# Tuning a minibinder against an Asticcacaulis DUF3144 protein

The starting design is a 70-residue, three-helix minibinder that rests mainly on its first and third helices against a DUF3144 domain-containing protein from Asticcacaulis. All structures and binding effects here are computed, not measured.

Target sequence: MTTPTITNEVFRQMAADHIDLTNSHAHKSSIGEAGGALLQAATRYTAFSCAAQSADKTQFLAARKLNVDQLTAQFRELLLSHYDDFGDNYETYLK

Starting design: VSDDEFWDRLKERLIKAYVRVLAENGLAARPGESPAEGEERLRRELRALADEYGPAFLFYIFFNPNFFQQ

Here is the predicted structure of the unmutated complex.
């Protein structure tokens, strides 16, 4: 079993860096367009990550259903959690 | 809610969903376990690791296709 190589603080900063970049794009365009570009990049990199961590093409293709099922289930829970957080704190976050 | 409370709630949701997908794919139970027993063991193990290593652990395992297949 493997463990992460970075701390939670570093992980949080990595995520914040992506948000900062997305915000800079949104200022030049729109929140919707910047968010769409972020999602495109995230899904492309996720597919790359699955491929890079597979031993070979056969294993990569064989894991497709399990990997996609896990990734979509995790994305759904993440989105719901953040959506609810914004709902609970709407005036504070969007003031 | 506080950042700690948010992460505690998120941790539980992610673990539950991860184990559910394993169970749906027939991968939760060891020989001699019922499906329910396998799911409970996995939740307990993942929770212990997430408590030790924090939320970065959960995001790490989600992108490691070989984590539970050995």
């Amino acid at each position: 079993m493997t463990t992460p190589t970075i701390t939670n603080e570093v992980f949080r900063q990595m995520a914040a860096d992506h948000i900062d970049l997305t915000n800079s794009h949104a200022h030049k365009s729109s929140i919707g367009e910047a968010g769409g570009a972020l999602l495109q990049a995230a899904t492309r990199y996720t597919a790359f990550s699955c491929a890079a961590q597979s031993a070979d093409k056969t294993q990569f293709l064989a894991a497709r259903k399990l990997n996609v099922d896990q990734l979509t289930a995790q994305f759904r829970e993440l989105l719901l959690s953040h959506y609810d957080d914004f709902g609970d704190n709407y005036e504070t976050y969007l003031k | 809610v506080s950042d700690d409370e948010f992460w505690d709630r998120l941790k539980e949701r992610l673990i539950k969903a991860y184990v559910r997908v394993l169970a749906e794919n027939g991968l939760a139970a060891r020989p001699g376990e019922s499906p329910a027993e396998g799911e409970e063991r996995l939740r307990r193990e993942l929770r212990a690791l997430a408590d030790e290593y924090g939320p970065a652990f959960l995001f790490y395992i989600f992108f490691n296709p070989n984590f539970f297949q050995q």

Binder helix 1 runs along the target's helical stretch from K65 to D85. Helix 3 reaches target F11, L71, Q74 and L78 and, with the end of helix 2, meets the target's N-terminal tail. Each variant mutates the parent, meaning the best binder so far.

## 1. R20F, Y60F, F62M

Swapped into the parent, these mutations leave predicted binding about the same. In helix 3, F60 loses a hydrogen bond to target T2 but still lies against the tail, while flexible M62 extends from target Q74 to L71 and L78. F20, in helix 1, finds no lasting partner. The starting design remains the parent.

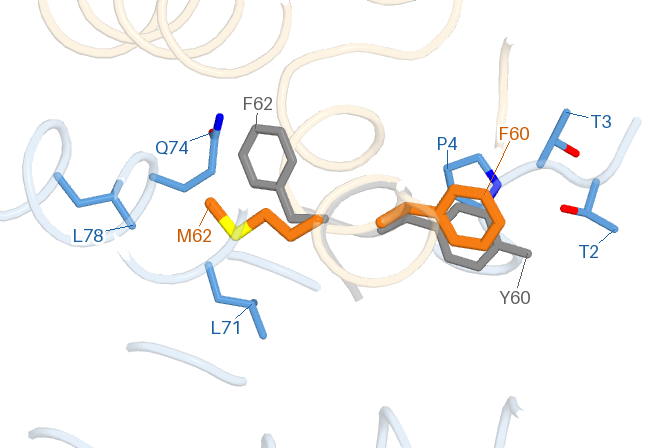
Y60F and F62M beside target T2, T3, P4, L71, Q74 and L78, with old side chains gray, new ones orange and target residues blue. Here and below, any dashes link polar atoms that lie close in one sampled model; only those that persist from model to model count as bonds in the text.

## 2. Y18L, F62L

This mutant should bind less avidly than the parent. Y18 in helix 1 and F62 in helix 3 lie against target Q70 and Q74 respectively. With leucines there, the complex cannot be modelled reliably, so lost aromatic surface is only a possible cause.

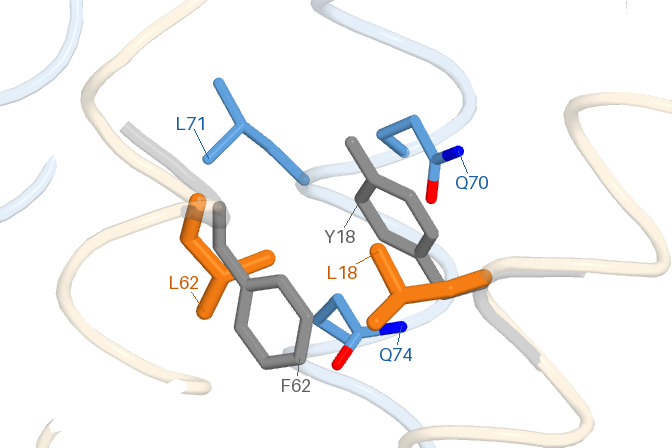
Y18L and F62L with target Q70, L71 and Q74.

## 3. L14Q, V21S, G54S

With these mutations introduced, predicted affinity falls. In the parent's helix 1, L14 covers target Q74 and L78, and V21 meets D69 and Q70; loop residue G54 grazes target N8. Making the helix face polar may weaken its packing, but no dependable binding arrangement emerges to confirm this.

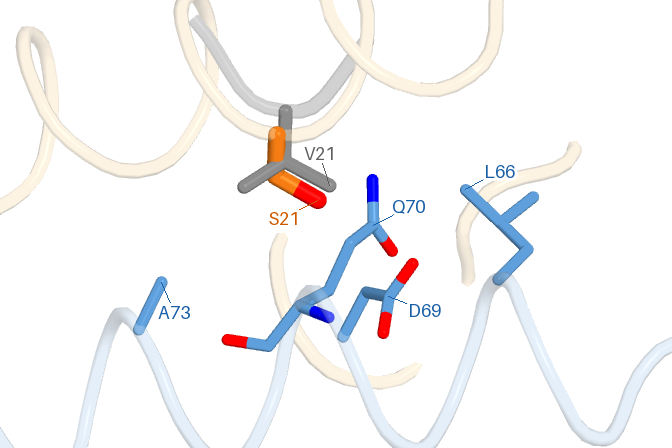
V21S with target L66, D69, Q70 and A73.

## 4. Y53F, G54A, Y60F

The modelled variant engages the target about as strongly as the parent. F53, ending helix 2, leaves target T3 and P4, and both it and A54 only brush target N8. F60 again keeps its tail packing without a hydrogen bond, suggesting that neither tyrosine hydroxyl is essential.

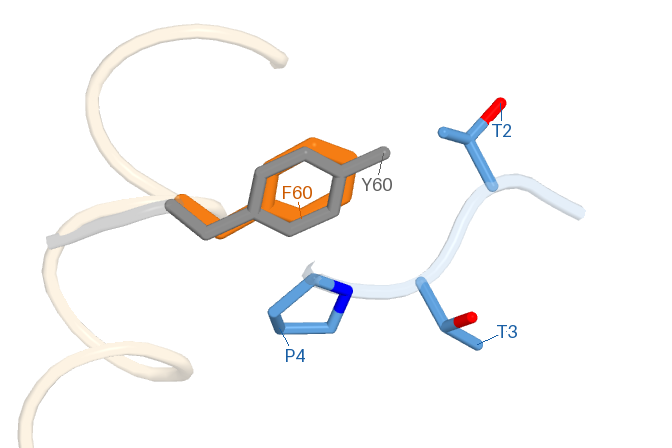
Y60F with target T2, T3 and P4.

## 5. R13N, F63I, N64Q

If tested, this variant is expected to come out level with the parent. Short, neutral N13 in helix 1 gives up salt bridges to target E77 and D84, and I63 in helix 3 loses packing on target T46 and L71. Loop residue Q64 gains a hydrogen bond to target Q53, and binder P65 reaches target N67 and Q70, so gains may offset losses.

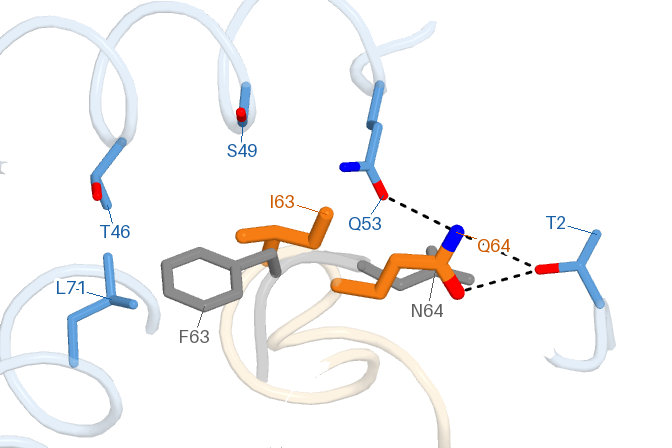
F63I and N64Q with target T2, T46, S49, Q53 and L71.

## 6. Y53L

For Y53L, the predicted verdict is neutral. The smaller leucine largely withdraws from target T3 and P4, while binder A56 picks up P4. A ring at the end of helix 2 appears dispensable.

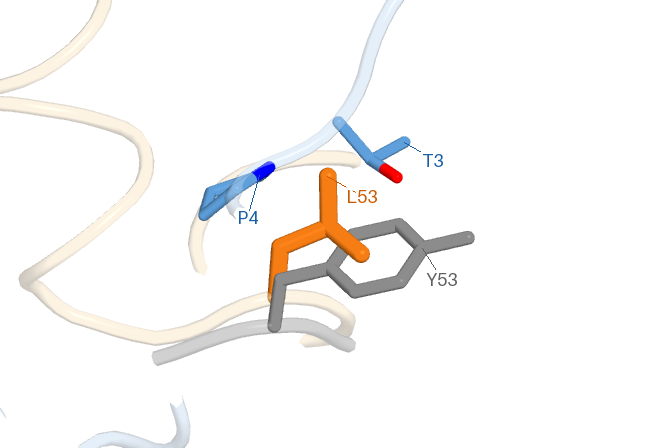
Y53L with target T3 and P4.

## 7. L27K, Y60R

Placed in the parent, these mutations hardly alter computed binding. Loop residue K27 rests on target L66 as leucine does, plausibly through its hydrocarbon stem. R60 trades tyrosine's broad coverage of the tail for packing on target T2 and a hydrogen bond to the T3 backbone. Both sites seem to tolerate positive charge.

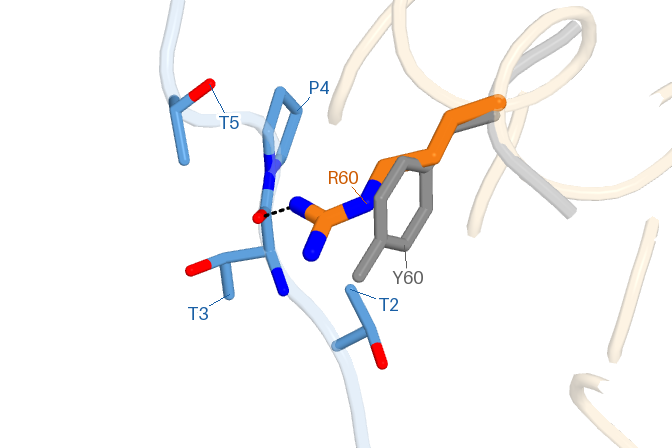
Y60R with target T2, T3, P4 and T5.

## 8. R20Y

The R20Y mutant should bind much as the parent does. Arginine only skims target A73, and tyrosine makes no persistent contact, so this helix 1 position appears peripheral.

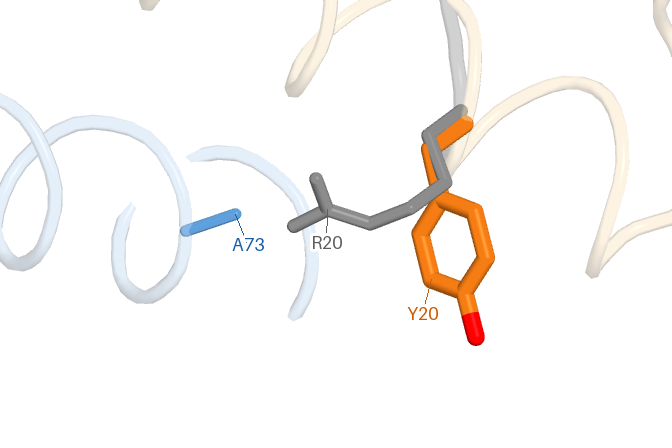
R20Y with target A73.

## 9. A56Y, F63H

With these helix 3 mutations, predicted affinity holds steady. Y56 stays on target F11 but loses the backbone hydrogen bond to target N8. H63 preserves ring packing on target T46 and L71, though not the backbone bond to target Q53. Neither the added bulk nor the added polarity brings a new partner.

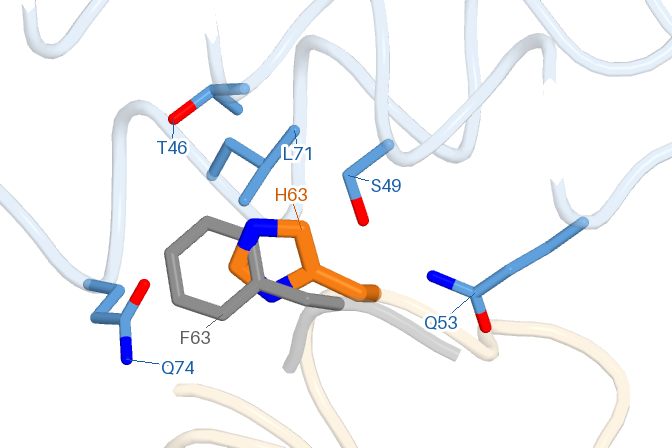
F63H with target T46, S49, Q53, L71 and Q74.

## 10. F63Q

In the model, F63Q engages the target more strongly than the parent. Glutamine gives up packing on target T46 and L71 and keeps the backbone hydrogen bond to target Q53, while binder P65 settles against target N67 and Q70. An amide may suit the polar surroundings at the end of helix 3. However, variant 5 shows similar shifts without a gain, so contacts alone do not explain this. F63Q is carried forward.

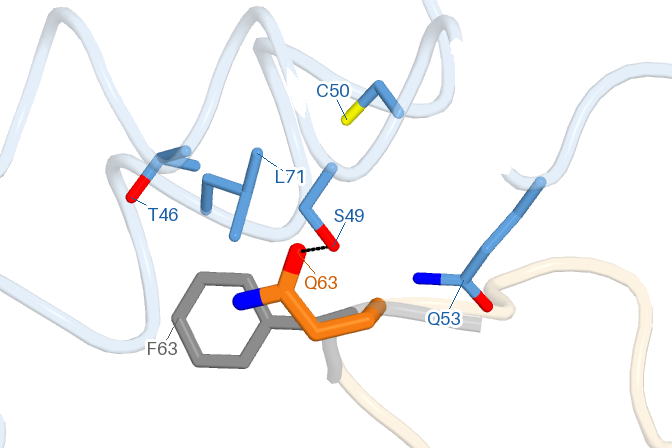
F63Q with target T46, S49, C50, Q53 and L71.

## 11. Y18L, Y53H

This pair is predicted to come out behind the new parent. L18 still touches target Q70 but loses the backbone hydrogen bond, and H53 keeps target T3 but not P4. Since position 53 tolerates other replacements and Y18L also appears in variant 2, suspicion falls on position 18, though neither variant isolates it.

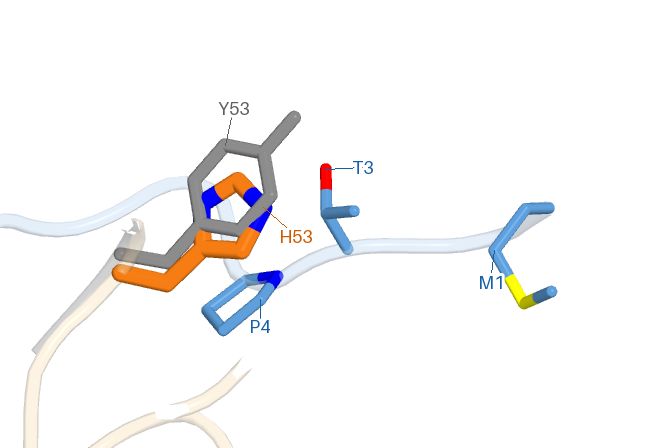
Y53H with target M1, T3 and P4.

## 12. L22P, A56S

The computed verdict here is strongly unfavorable. The parent's L22 is marginal to the interface, while A56 sits against target N8 and F11. The variant has no trustworthy placement on the target. Proline lacks the backbone NH that a helix needs and may disrupt helix 1, although serine could contribute too.

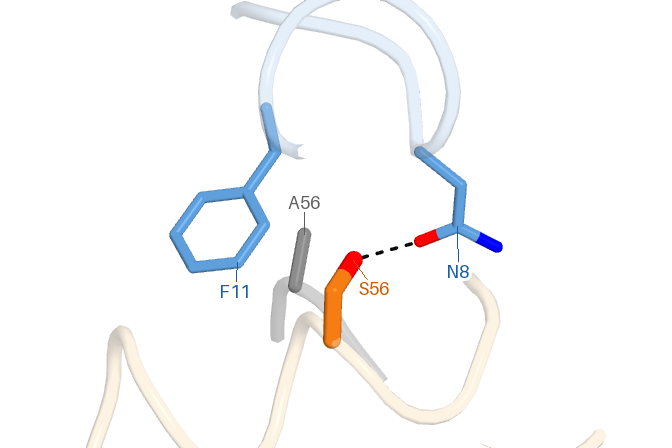
A56S with target N8 and F11.

## 13. L10R, F59M

Swapped into the parent, these mutations impair predicted binding. R10 in helix 1 leaves target L78 to hydrogen-bond with target S81. M59 in helix 3 keeps phenylalanine's partners, target F11 and L78, but lacks its rigid ring. The new polar bonds apparently cannot repay thinner hydrophobic cover around target L78.

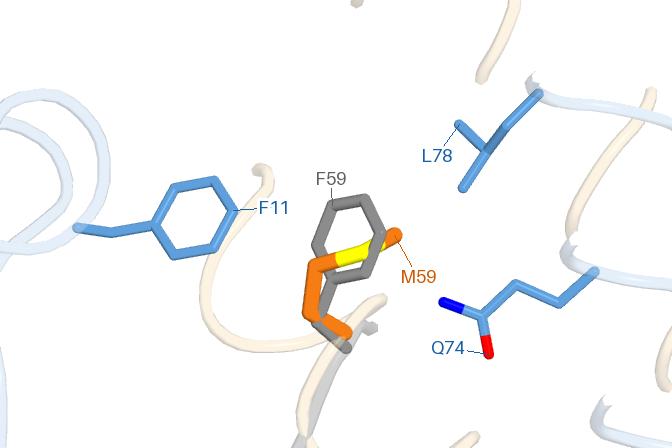
F59M with target F11, Q74 and L78.

## 14. Y18F, Y53Q, P55E

This mutant should bind more avidly than the parent. At the start of helix 3, proline only touches target N8; E55 adds a backbone hydrogen bond there, packing on target F11 and a salt bridge to target R12. F18 preserves tyrosine's contacts with target Q70, and Q53 loosens the binder's hold on the tail. Charge pairing is the likeliest benefit, but it is not isolated. All three mutations are kept.

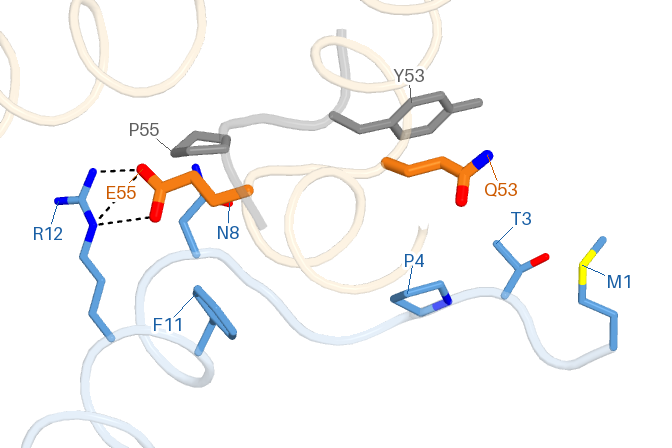
Y53Q and P55E with target M1, T3, P4, N8, F11 and R12.

## 15. D3E, P65G

With these mutations introduced, predicted affinity rises. Near the start of helix 1, aspartate has no stable partner, whereas the longer E3 forms a salt bridge with target R12. Loop residue G65 exchanges proline's packing on target L66, N67 and Q70 for a backbone hydrogen bond to N67, perhaps helped by glycine's flexibility. Binder Q63 also gains a hydrogen bond to target Q53. Both mutations join the parent.

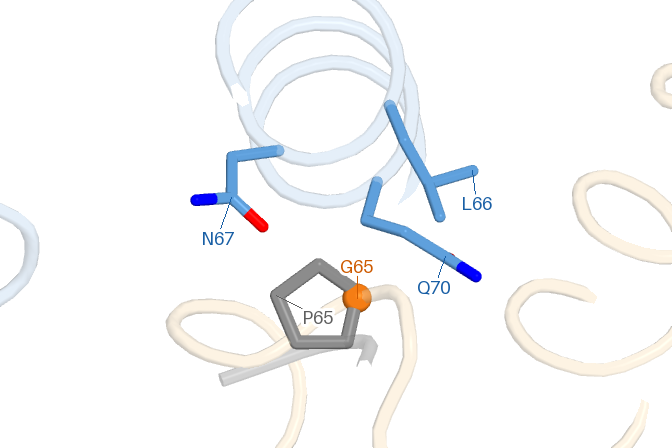
P65G with target L66, N67 and Q70.

## 16. F18Y, Y60I

The modelled variant engages the target more strongly than the parent. The restored Y18 contacts target Q70 just as phenylalanine does, and I60 takes over tyrosine's packing on target P4. Binder A56 gains P4 too, and G65 adds a backbone hydrogen bond to target Q70. The compact isoleucine may allow a closer fit, though the mutated residues' own contacts reveal no cause. Both are carried forward.

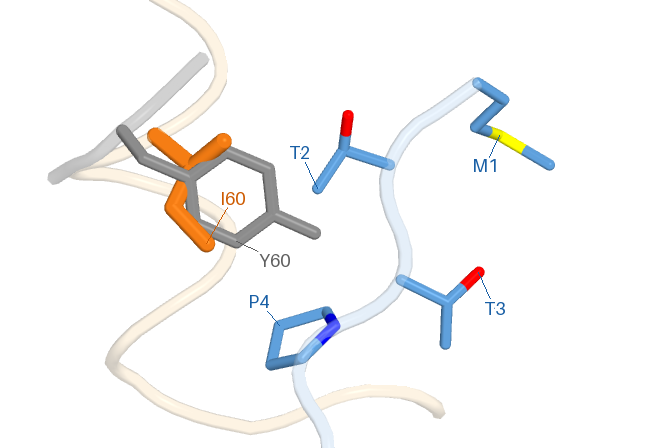
Y60I with target M1, T2, T3 and P4.

## 17. D4W, A17N

If tested, this helix 1 pair is expected to fall far behind the parent. Tryptophan removes D4's salt bridge to target R12 and finds no replacement, and binder E3 loses its packing there. N17, unlike alanine, hydrogen-bonds to target E77, but asparagine is a poorer helix former. Either the lost charge or a less stable helix could be responsible.

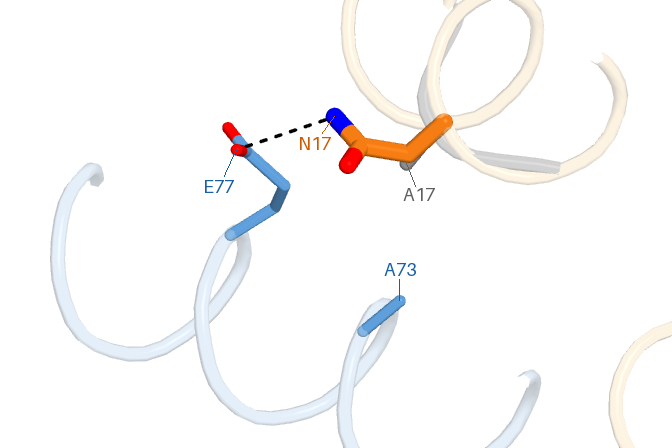
A17N with target A73 and E77.

## 18. F62E

For F62E, the predicted verdict is strongly unfavorable. Glutamate abandons the ring's packing on target Q70 and Q74 and turns to target S49 and Q53, where binder Q63 loses its hydrogen bonds. Binder L14 also leaves target L78. This lone mutation suggests that position 62 needs nonpolar bulk, consistent with methionine being tolerated in variant 1.

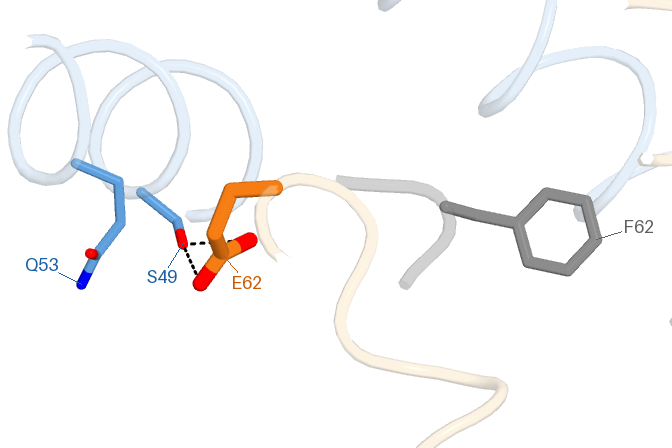
F62E with target S49 and Q53, the old binder overlaid on the new pose.

## 19. Y18D, Q63E

Placed in the parent, these mutations severely impair predicted binding. D18 leaves target Q70 for a hydrogen bond to Q74. E63 loses glutamine's bonds to target S49 and Q53 and touches target A63 instead, while the binder's grip on target T3 and P4 slips. The missing ring and the acids, which have no positive partners, may all contribute.

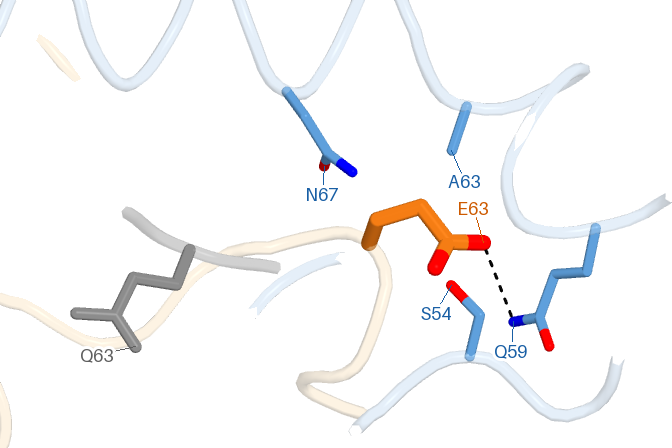
Q63E with target S54, Q59, A63 and N67, the old binder overlaid on the new pose.

## What the target wants

The best design is variant 16, which differs from the start by D3E, Y53Q, P55E, Y60I, F63Q and P65G. It is predicted to bind far better, with a confidently modelled interface.

Final design: VSEDEFWDRLKERLIKAYVRVLAENGLAARPGESPAEGEERLRRELRALADEQGEAFLFIIFQNGNFFQQ

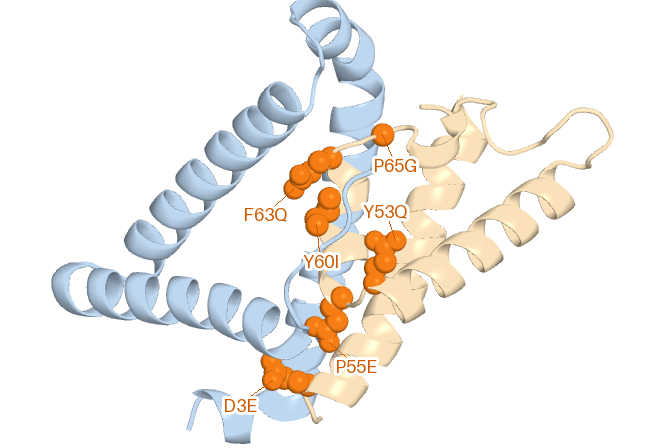
The whole final complex, with the target pale blue, the binder pale orange and side chains that differ from the start as orange spheres.

The predictions favor a hydrophobic center, with binder L10, L14 and F59 covering target L78, an aromatic residue at 18 against target Q70, and nonpolar bulk at 62 against target Q70 and Q74. Around it, they favor acids at binder positions 3, 4 and 55 facing target R12, and neutral glutamine at 63 beside target S49 and Q53. Glycine at 65 and isoleucine at 60 also belong to improved variants, although only F63Q shows a gain on its own. Binder positions 20, 27 and 53 appear permissive.

The models argue most directly against glutamate at 62. Combined mutations also caution against polar replacements in the hydrophobic center, losing the ring at 18, an acid at 63, removing the acid at 4, and proline within helix 1. On this target, a new hydrogen bond is not predicted to make up reliably for lost packing or charge pairing.